The surface covered by the binder was a mixed patch of the target. Helices supplied most of it, offering acidic and basic side chains around a few small or greasy ones, and a strand with its adjoining loop supplied the rest, including exposed backbone. The target was a bacterial PIN-like protein of the DUF5615 family, and the binder was a nanobody that approached it with its second and third complementarity-determining loops, CDR2 and CDR3. Both the structures and the binding outcomes described here were predictions computed from models of the complex, not measurements. Residues are numbered sequentially along each chain shown.

The target sequence was: MKFLIDECLSPDLVAIARRKGFYESTHITWLGLQSASDWTIVPRAVEDGYVIVTNNTTDFTSLVERETIHAGLVCLNIEPAHMSLNSQKCLFEYALEQLQGEEPINEVLDITLTDKGIRAVRYEWPSRS

The starting nanobody, which served as the first template, was: QVQLVESGGGSVQAGGSLRLSCAASGSISSFYVLGWFRQAPGKEREGVAALDVKYNFPYYANSVKGRFTVSLDNAKNTVYLQMNSLKPEDTALYYCAATRASIGLWLDPDKYDYWGQGTQVTVSA

In silico complex, binder last:
Amino acid sequence: MKFLIDECLSPDLVAIARRKGFYESTHITWLGLQSASDWTIVPRAVEDGYVIVTNNTTDFTSLVERETIHAGLVCLNIEPAHMSLNSQKCLFEYALEQLQGEEPINEVLDITLTDKGIRAVRYEWPSRS
Amino acid sequence: QVQLVESGGGSVQAGGSLRLSCAASGSISSFYVLGWFRQAPGKEREGVAALDVKYNFPYYANSVKGRFTVSLDNAKNTVYLQMNSLKPEDTALYYCAATRASIGLWLDPDKYDYWGQGTQVTVSA
Repeated sequence: MKFLIDECLSPDLVAIARRKGFYESTHITWLGLQSASDWTIVPRAVEDGYVIVTNNTTDFTSLVERETIHAGLVCLNIEPAHMSLNSQKCLFEYALEQLQGEEPINEVLDITLTDKGIRAVRYEWPSRS
Repeated sequence: QVQLVESGGGSVQAGGSLRLSCAASGSISSFYVLGWFRQAPGKEREGVAALDVKYNFPYYANSVKGRFTVSLDNAKNTVYLQMNSLKPEDTALYYCAATRASIGLWLDPDKYDYWGQGTQVTVSA
């Protein structure tokens, strides 16, 4: 399993992934894609077998929906008032613990701060019967 | 076995401040989350503040946000709750709690494994 960290999230999340044994994990800017559109990034990430990590749930869920198969999407929903390097690290590490080393093929793991802490919701995407 | 001991409670007038301390008998850095809870007479225990130990990321109940600050001193093996602008409704028995488990519901008392005995805070009008 390997993660591709979206441009709007810190490259420091890559170090967390690599420390957990996901050594091929990287950041958008390290692939030279820092100015690429999401519709350019997603097909490449899917083709290369990356689990995408983003704070832009709406755009990325719409884009992965168009793929026949994808390696998974991890959404870190952090409100601007709580956005920090430490909140990103905290939520990303929690997401990795929810995955338990299993690649979330055709799934979304949605991580959100709530009034009682961190909520994790995991669901198949796009919905299939 | 880990023991948690709260101190710093007392009586204060509304608008005052208190600082609660929670000393751990074991390494406090071994916990995943540290929490502060309170229980007023006739009410259920409620979460006040929590701290992710690894990333020093605090989370607060809406009722205390902006007034209370949780912090950790690893060298003293102690977690603190700084309570400012105290109100009579803050009157309660305050508990320190901890868990080594990875949990998401940080203000849920049922998710914590280790508890102190509590320290009383009384805020007079």

In the starting model, CDR2 lay mainly against the target's helices. The binder's K54 formed a salt bridge with the target's E93, although the target's R19, of like charge, was close by. The binder's Y55 packed against the target's I16, K89, C90 and E93, hydrogen-bonded to E93, and used its own backbone to bond to N86. F57 of the binder rested on the target's S87, C90 and L113, while Y59 bonded to the target's backbone at T114 and D115. In CDR3, the binder's G104, W106 and L107 made backbone-to-backbone hydrogen bonds with the target's I118 and K116.

The first candidate carried the mutations N56D, I103V and G104L. Following these changes, the binder was predicted to bind the target far more weakly, and the template was kept. In the template, N56 in CDR2 only grazed the target's N86, I103 in CDR3 touched Y94 lightly, and G104 shared a backbone hydrogen bond with I118. The model gave no reliable placement for the new side chains. Leucine's added bulk at the glycine position may have been hard to accommodate, but the three mutations were not separated.

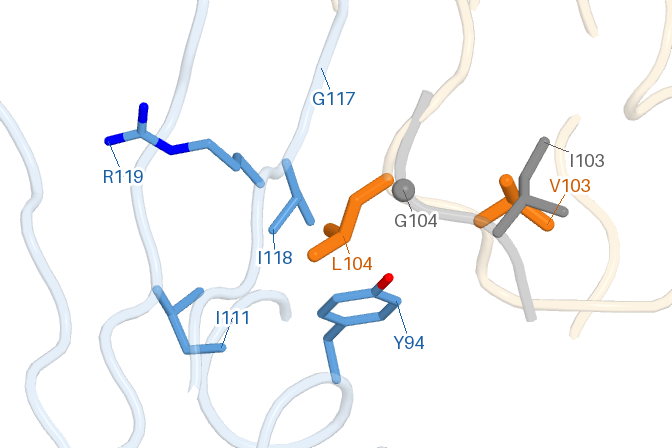
The binder mutations G104L and I103V laid onto the template's pose, with the old side chains in gray, the new ones in orange and the target's residues, including Y94, G117 and I118, in blue. Dashes in these pictures mark polar contacts in a single prediction; the text counts only contacts that most of the models share.

The next candidate carried N56L alone. Predicted binding of the target by this binder improved greatly, and N56L was carried into the template. The new leucine in CDR2 made no steady contact of its own. Its neighbors shifted instead: the binder's F57 now also packed on the target's H82 and L91, and Y59 reached G117 while giving up its contacts with D115. Replacing a polar side chain with a greasy one may have suited the loop, but the contacts did not fully explain so large a gain.

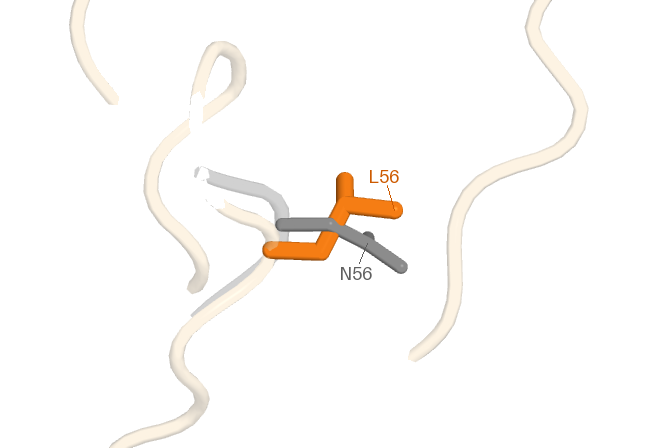
The binder mutation N56L, with no target residue close enough to be drawn.

D52Y, S102F and W106G were then combined. The binder bearing them was predicted to underperform the running best by a wide margin, so the template stood. Before the change, D52 in CDR2 packed on the target's C90, S102 in CDR3 lay lightly against Y94 and E97, and W106 packed on C90 and I118 while its backbone bonded to K116. The altered complex could not be placed with confidence. Loss of the broad tryptophan ring was one possible cause, but the combination could not assign blame.

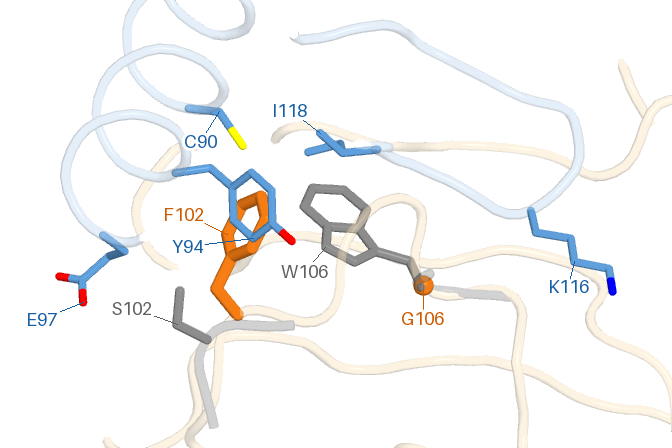
The binder mutations S102F and W106G laid onto the template's pose, near the target's C90, Y94, E97, K116 and I118.

Another candidate joined D52Y and S102F to L105E. Following these mutations, the binder was predicted to bind the target more weakly, and the template was retained. Y52 kept its packing on the target's C90 and added a hydrogen bond to E93, and F102 packed on E93, Y94 and E97. L105 in CDR3 had packed on K116, whereas E105 made only slight contact there. The binder's F57 also lost H82 and L91. The new contacts evidently did not compensate in the prediction, though the contacts alone did not show why.

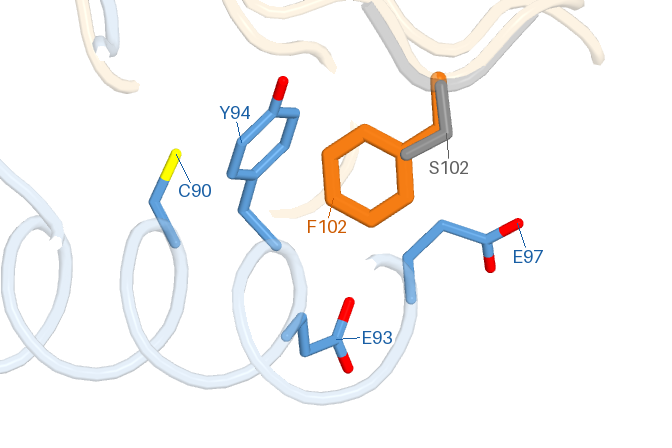
The binder mutation S102F beside the target's C90, E93, Y94 and E97.

W106G was next made by itself. Predicted binding of the target after this mutation deteriorated severely, and the template was unchanged. The tryptophan had covered the target's C90 and I118, and its backbone had bonded to K116. Glycine has no side chain with which to replace that packing, which probably left the surface poorly filled. No dependable pose was available to show what became of the backbone bond.

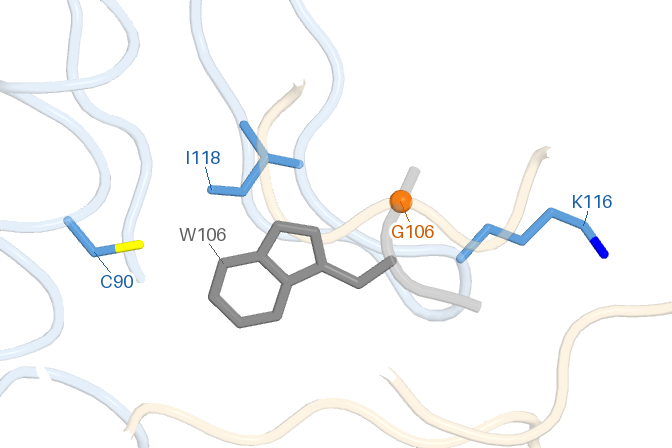
The binder mutation W106G facing the target's C90, K116 and I118.

The following candidate combined Y55R, S102T and W106N. The binder bearing these mutations was predicted to fall far short of the running best and was set aside. Y55 had been a central CDR2 contact, touching the target's I16, K89, C90 and E93, with a hydrogen bond to E93 and a backbone bond to N86. Arginine would have placed positive charge near K89, a possible penalty. Because W106 and S102 changed as well, and the new interface was not reliably modeled, no single mutation could be held responsible.

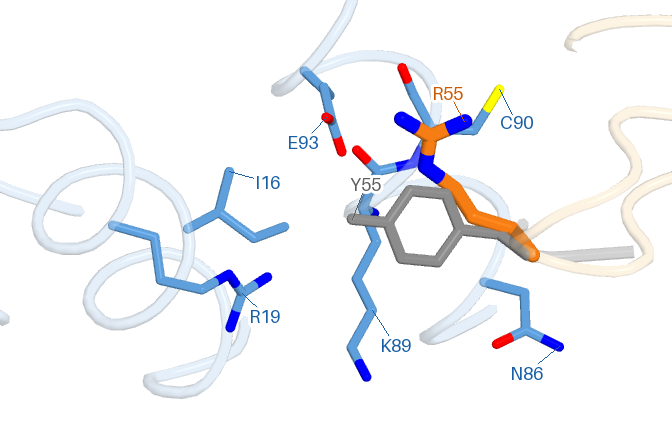
The binder mutation Y55R laid onto the template's pose, near the target's I16, R19, N86, K89, C90 and E93.

D52Y was then examined alone. Following this mutation, the binder was predicted to bind the target far more weakly, and D52 stayed in the template. As a local exchange it looked favorable: Y52 still packed on the target's C90 and gained a hydrogen bond to E93. Elsewhere, however, the binder's F57 lost H82 and L91, L105 lost its packing on K116, and Y59 moved back toward D115 and K116. The cost of these wider changes may have exceeded the local gain.

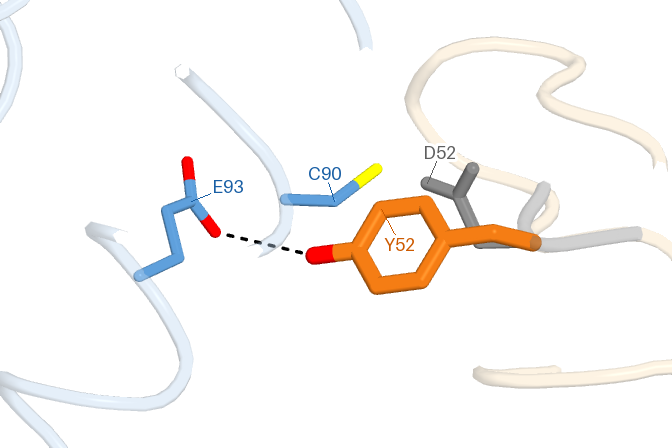
The binder mutation D52Y beside the target's C90 and E93.

Y59F, I103P and L105F were introduced together. Predicted binding of the target by this binder deteriorated markedly, and the template was kept. Y59 had packed on the target's H82, L113, T114 and G117, and its side chain had bonded to the backbone of T114. Phenylalanine keeps the ring but lacks the hydroxyl needed for that bond, a plausible contribution to the loss. The proline at 103 and the larger ring at 105 were equally open to suspicion, and the pose was too uncertain to decide.

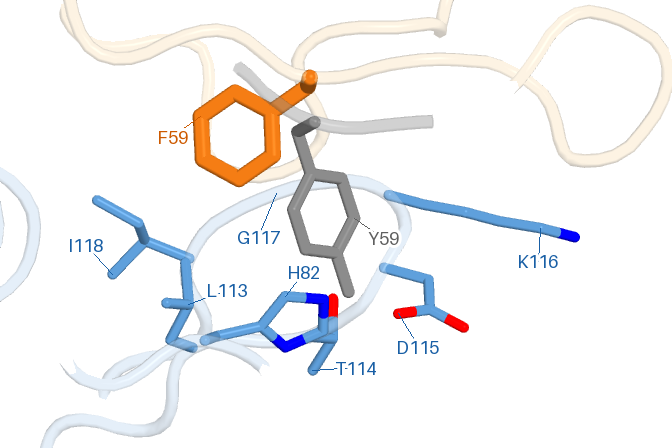
The binder mutation Y59F near the target's H82, L113, T114, D115, K116, G117 and I118.

L105T was a single mutation in CDR3. The binder bearing it was predicted to underperform the running best by a large margin, and leucine was retained. L105 had packed on the target's K116. Threonine is shorter and more polar, but with no trustworthy placement of the mutant, the reason for so large a loss remained open.

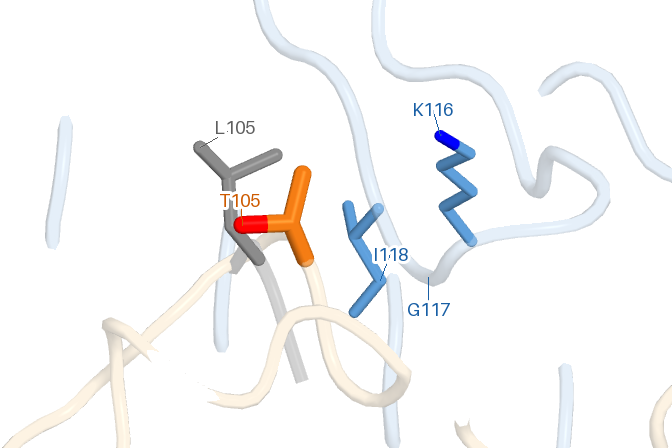
The binder mutation L105T near the target's K116, G117 and I118.

Y55F tested the central CDR2 tyrosine alone. Following this mutation, the binder was predicted to bind the target much more weakly, so Y55 was kept. The mutation preserves the aromatic ring but removes the hydroxyl, and with it the side chain's means of hydrogen-bonding to the target's E93. Loss of that bond was the likeliest explanation, although the mutant interface itself was not confidently resolved.

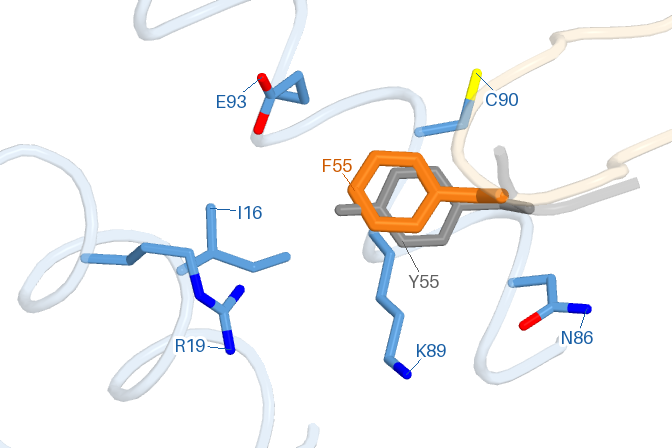
The binder mutation Y55F near the target's I16, R19, N86, K89, C90 and E93.

D52P returned to the start of CDR2. Predicted binding of the target after this mutation deteriorated sharply, and the template did not change. Proline lost the steady contact that D52 had made with the target's C90. The binder's F57 also lost L91, while Y59 regained D115 and W106 reached L113. The missing contact at C90 may have contributed, but it seemed small beside the size of the predicted loss.

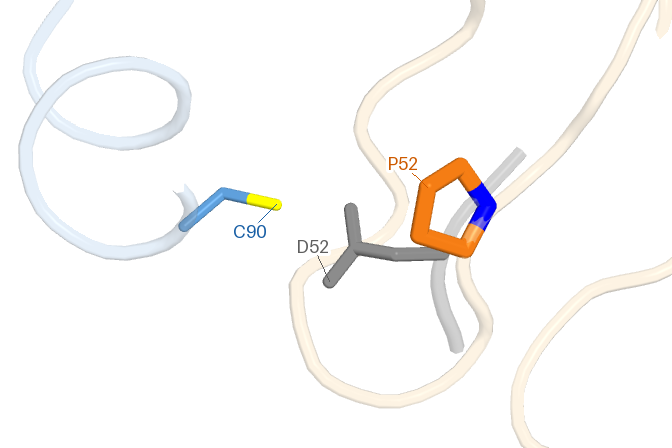
The binder mutation D52P beside the target's C90.

F57G, Y59H and I103Y formed another combination. The binder bearing them was predicted to underperform the running best, and the mutations were not carried forward. F57 had packed on the target's H82, S87, C90, L91 and L113; neither G57 nor H59 kept a steady contact. Y103 did pack on Y94, and the whole binder shifted, bringing L56 onto S87 and C90 but drawing W106 away from C90 and I118. Removing the phenylalanine ring probably weakened the greasy contact, though its share was not isolated.

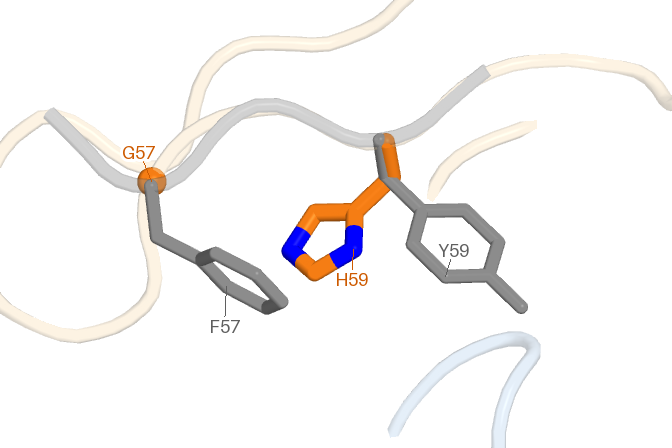
The binder mutations F57G and Y59H, with the old binder laid onto the new pose and no target residue close enough to be drawn.

Y55F was next combined with I103D and W106M. Following these mutations, the binder was predicted to bind the target far more weakly, and the template remained in place. Y55F had already been predicted to be very costly alone, so its lost hydroxyl could account for much of this result. The model offered no firm position for D103 or M106, and their separate effects stayed unknown.

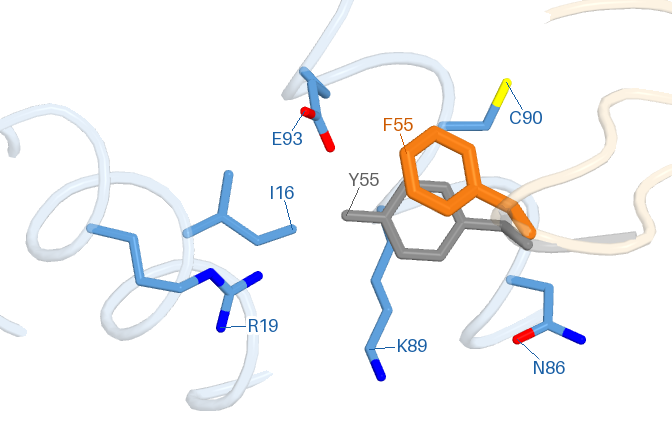
The binder mutation Y55F laid onto the template's pose, near the target's I16, R19, N86, K89, C90 and E93.

L105I changed only the shape of a greasy side chain. Predicted binding of the target by this binder deteriorated greatly, and L105 was retained. Isoleucine matches leucine in size and is similarly nonpolar, so neither property explained the loss of a reliable interface around the target's K116. The cause was left unresolved.

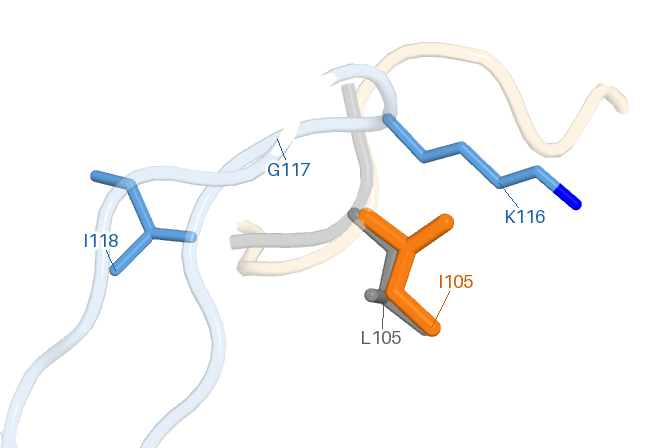
The binder mutation L105I near the target's K116, G117 and I118.

K54N altered the charged position in CDR2. The binder bearing it was predicted to underperform the running best, and K54 was kept. The lysine had packed on the target's E93 and formed a salt bridge with it, despite the nearby R19. Asparagine is shorter and uncharged, and it made no steady contact. Loss of the salt bridge probably outweighed any relief from the like charge; the binder's F57 also lost H82 and L91.

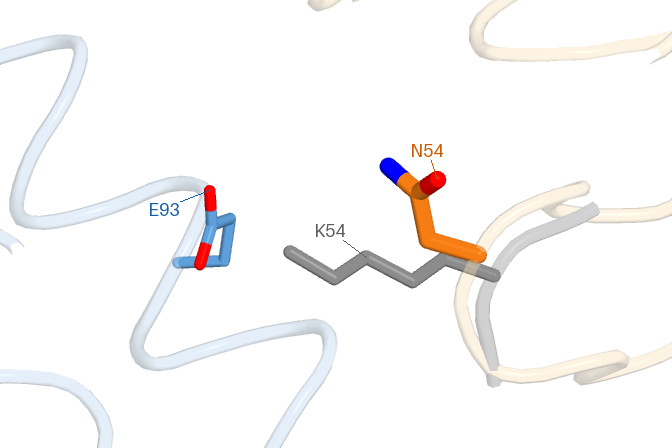
The binder mutation K54N beside the target's E93.

A further candidate combined D52Y, L105E and W106G. Following these mutations, the binder was predicted to bind the target far more strongly, and all three entered the template. Y52 packed on the target's C90 and I118, the same residues that W106 had covered, while G106 kept the backbone bond to K116. E105 packed on K116, whose charge is opposite, and added a backbone bond to I118. Y52 may thus have stood in for the lost tryptophan. D52Y and W106G had each been predicted to be very costly alone, so the gain belonged to the combination, and L105E was never tested by itself.

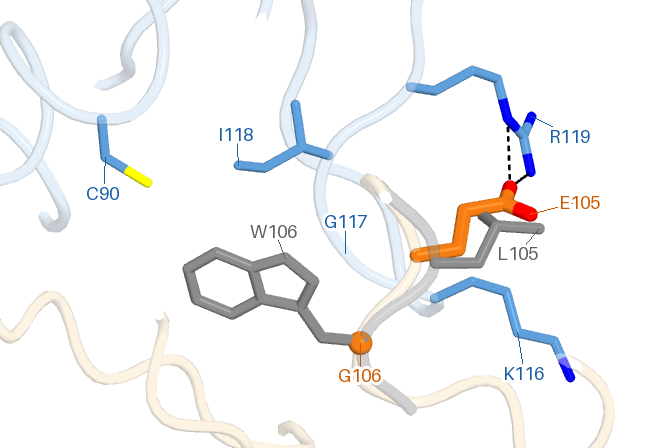
The binder mutations W106G and L105E near the target's C90, K116, G117, I118 and R119.

The overall best design therefore carried D52Y, N56L, L105E and W106G, and it was predicted to bind far more strongly than the starting nanobody, through a confidently modeled interface. Its sequence was: QVQLVESGGGSVQAGGSLRLSCAASGSISSFYVLGWFRQAPGKEREGVAALYVKYLFPYYANSVKGRFTVSLDNAKNTVYLQMNSLKPEDTALYYCAATRASIGEGLDPDKYDYWGQGTQVTVSA

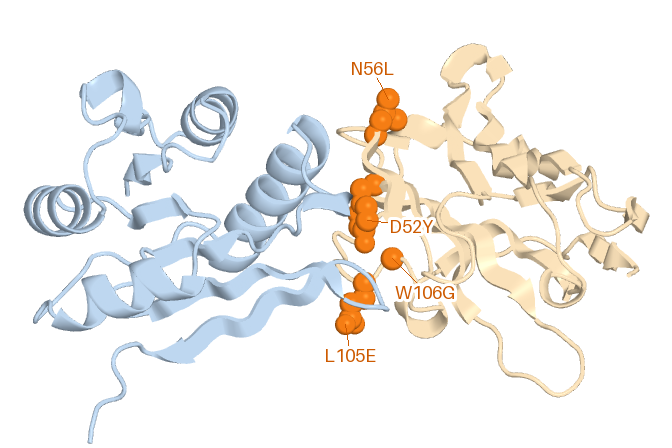
The whole final complex, with the target in pale blue, the binder in pale orange and the side chains that differ from the start shown as orange spheres.

Taken together, the predictions favored a binder that met the target's E93 with both a positive charge and a hydroxyl. Lysine at binder position 54 supplied the first and tyrosine at 55 the second; asparagine at 54 and phenylalanine at 55 were each predicted to be costly. Nearby, the target's C90 and L113 favored an aromatic side chain at 57, and the backbone of T114 favored tyrosine at 59, although changes at these two positions were tested only in combinations. Leucine at 56 was strongly favored over asparagine, without a clear contact to explain it.

Positions 52, 105 and 106 were best treated as a set. Tyrosine, glutamate and glycine there were favored together, with the tyrosine over C90 and I118 and the glutamate beside K116. Tyrosine at 52 or glycine at 106 alone was not favored, nor was proline at 52, nor threonine or isoleucine at 105. Glycine at 104 was worth keeping for its backbone bond to I118, though its replacement was never isolated. The changes tried at 102 and 103 also came only in company, so they supported no firm rule. The predictions advised most clearly against giving up the partners of E93, and against stripping the aromatic cover from C90 and I118 without supplying another.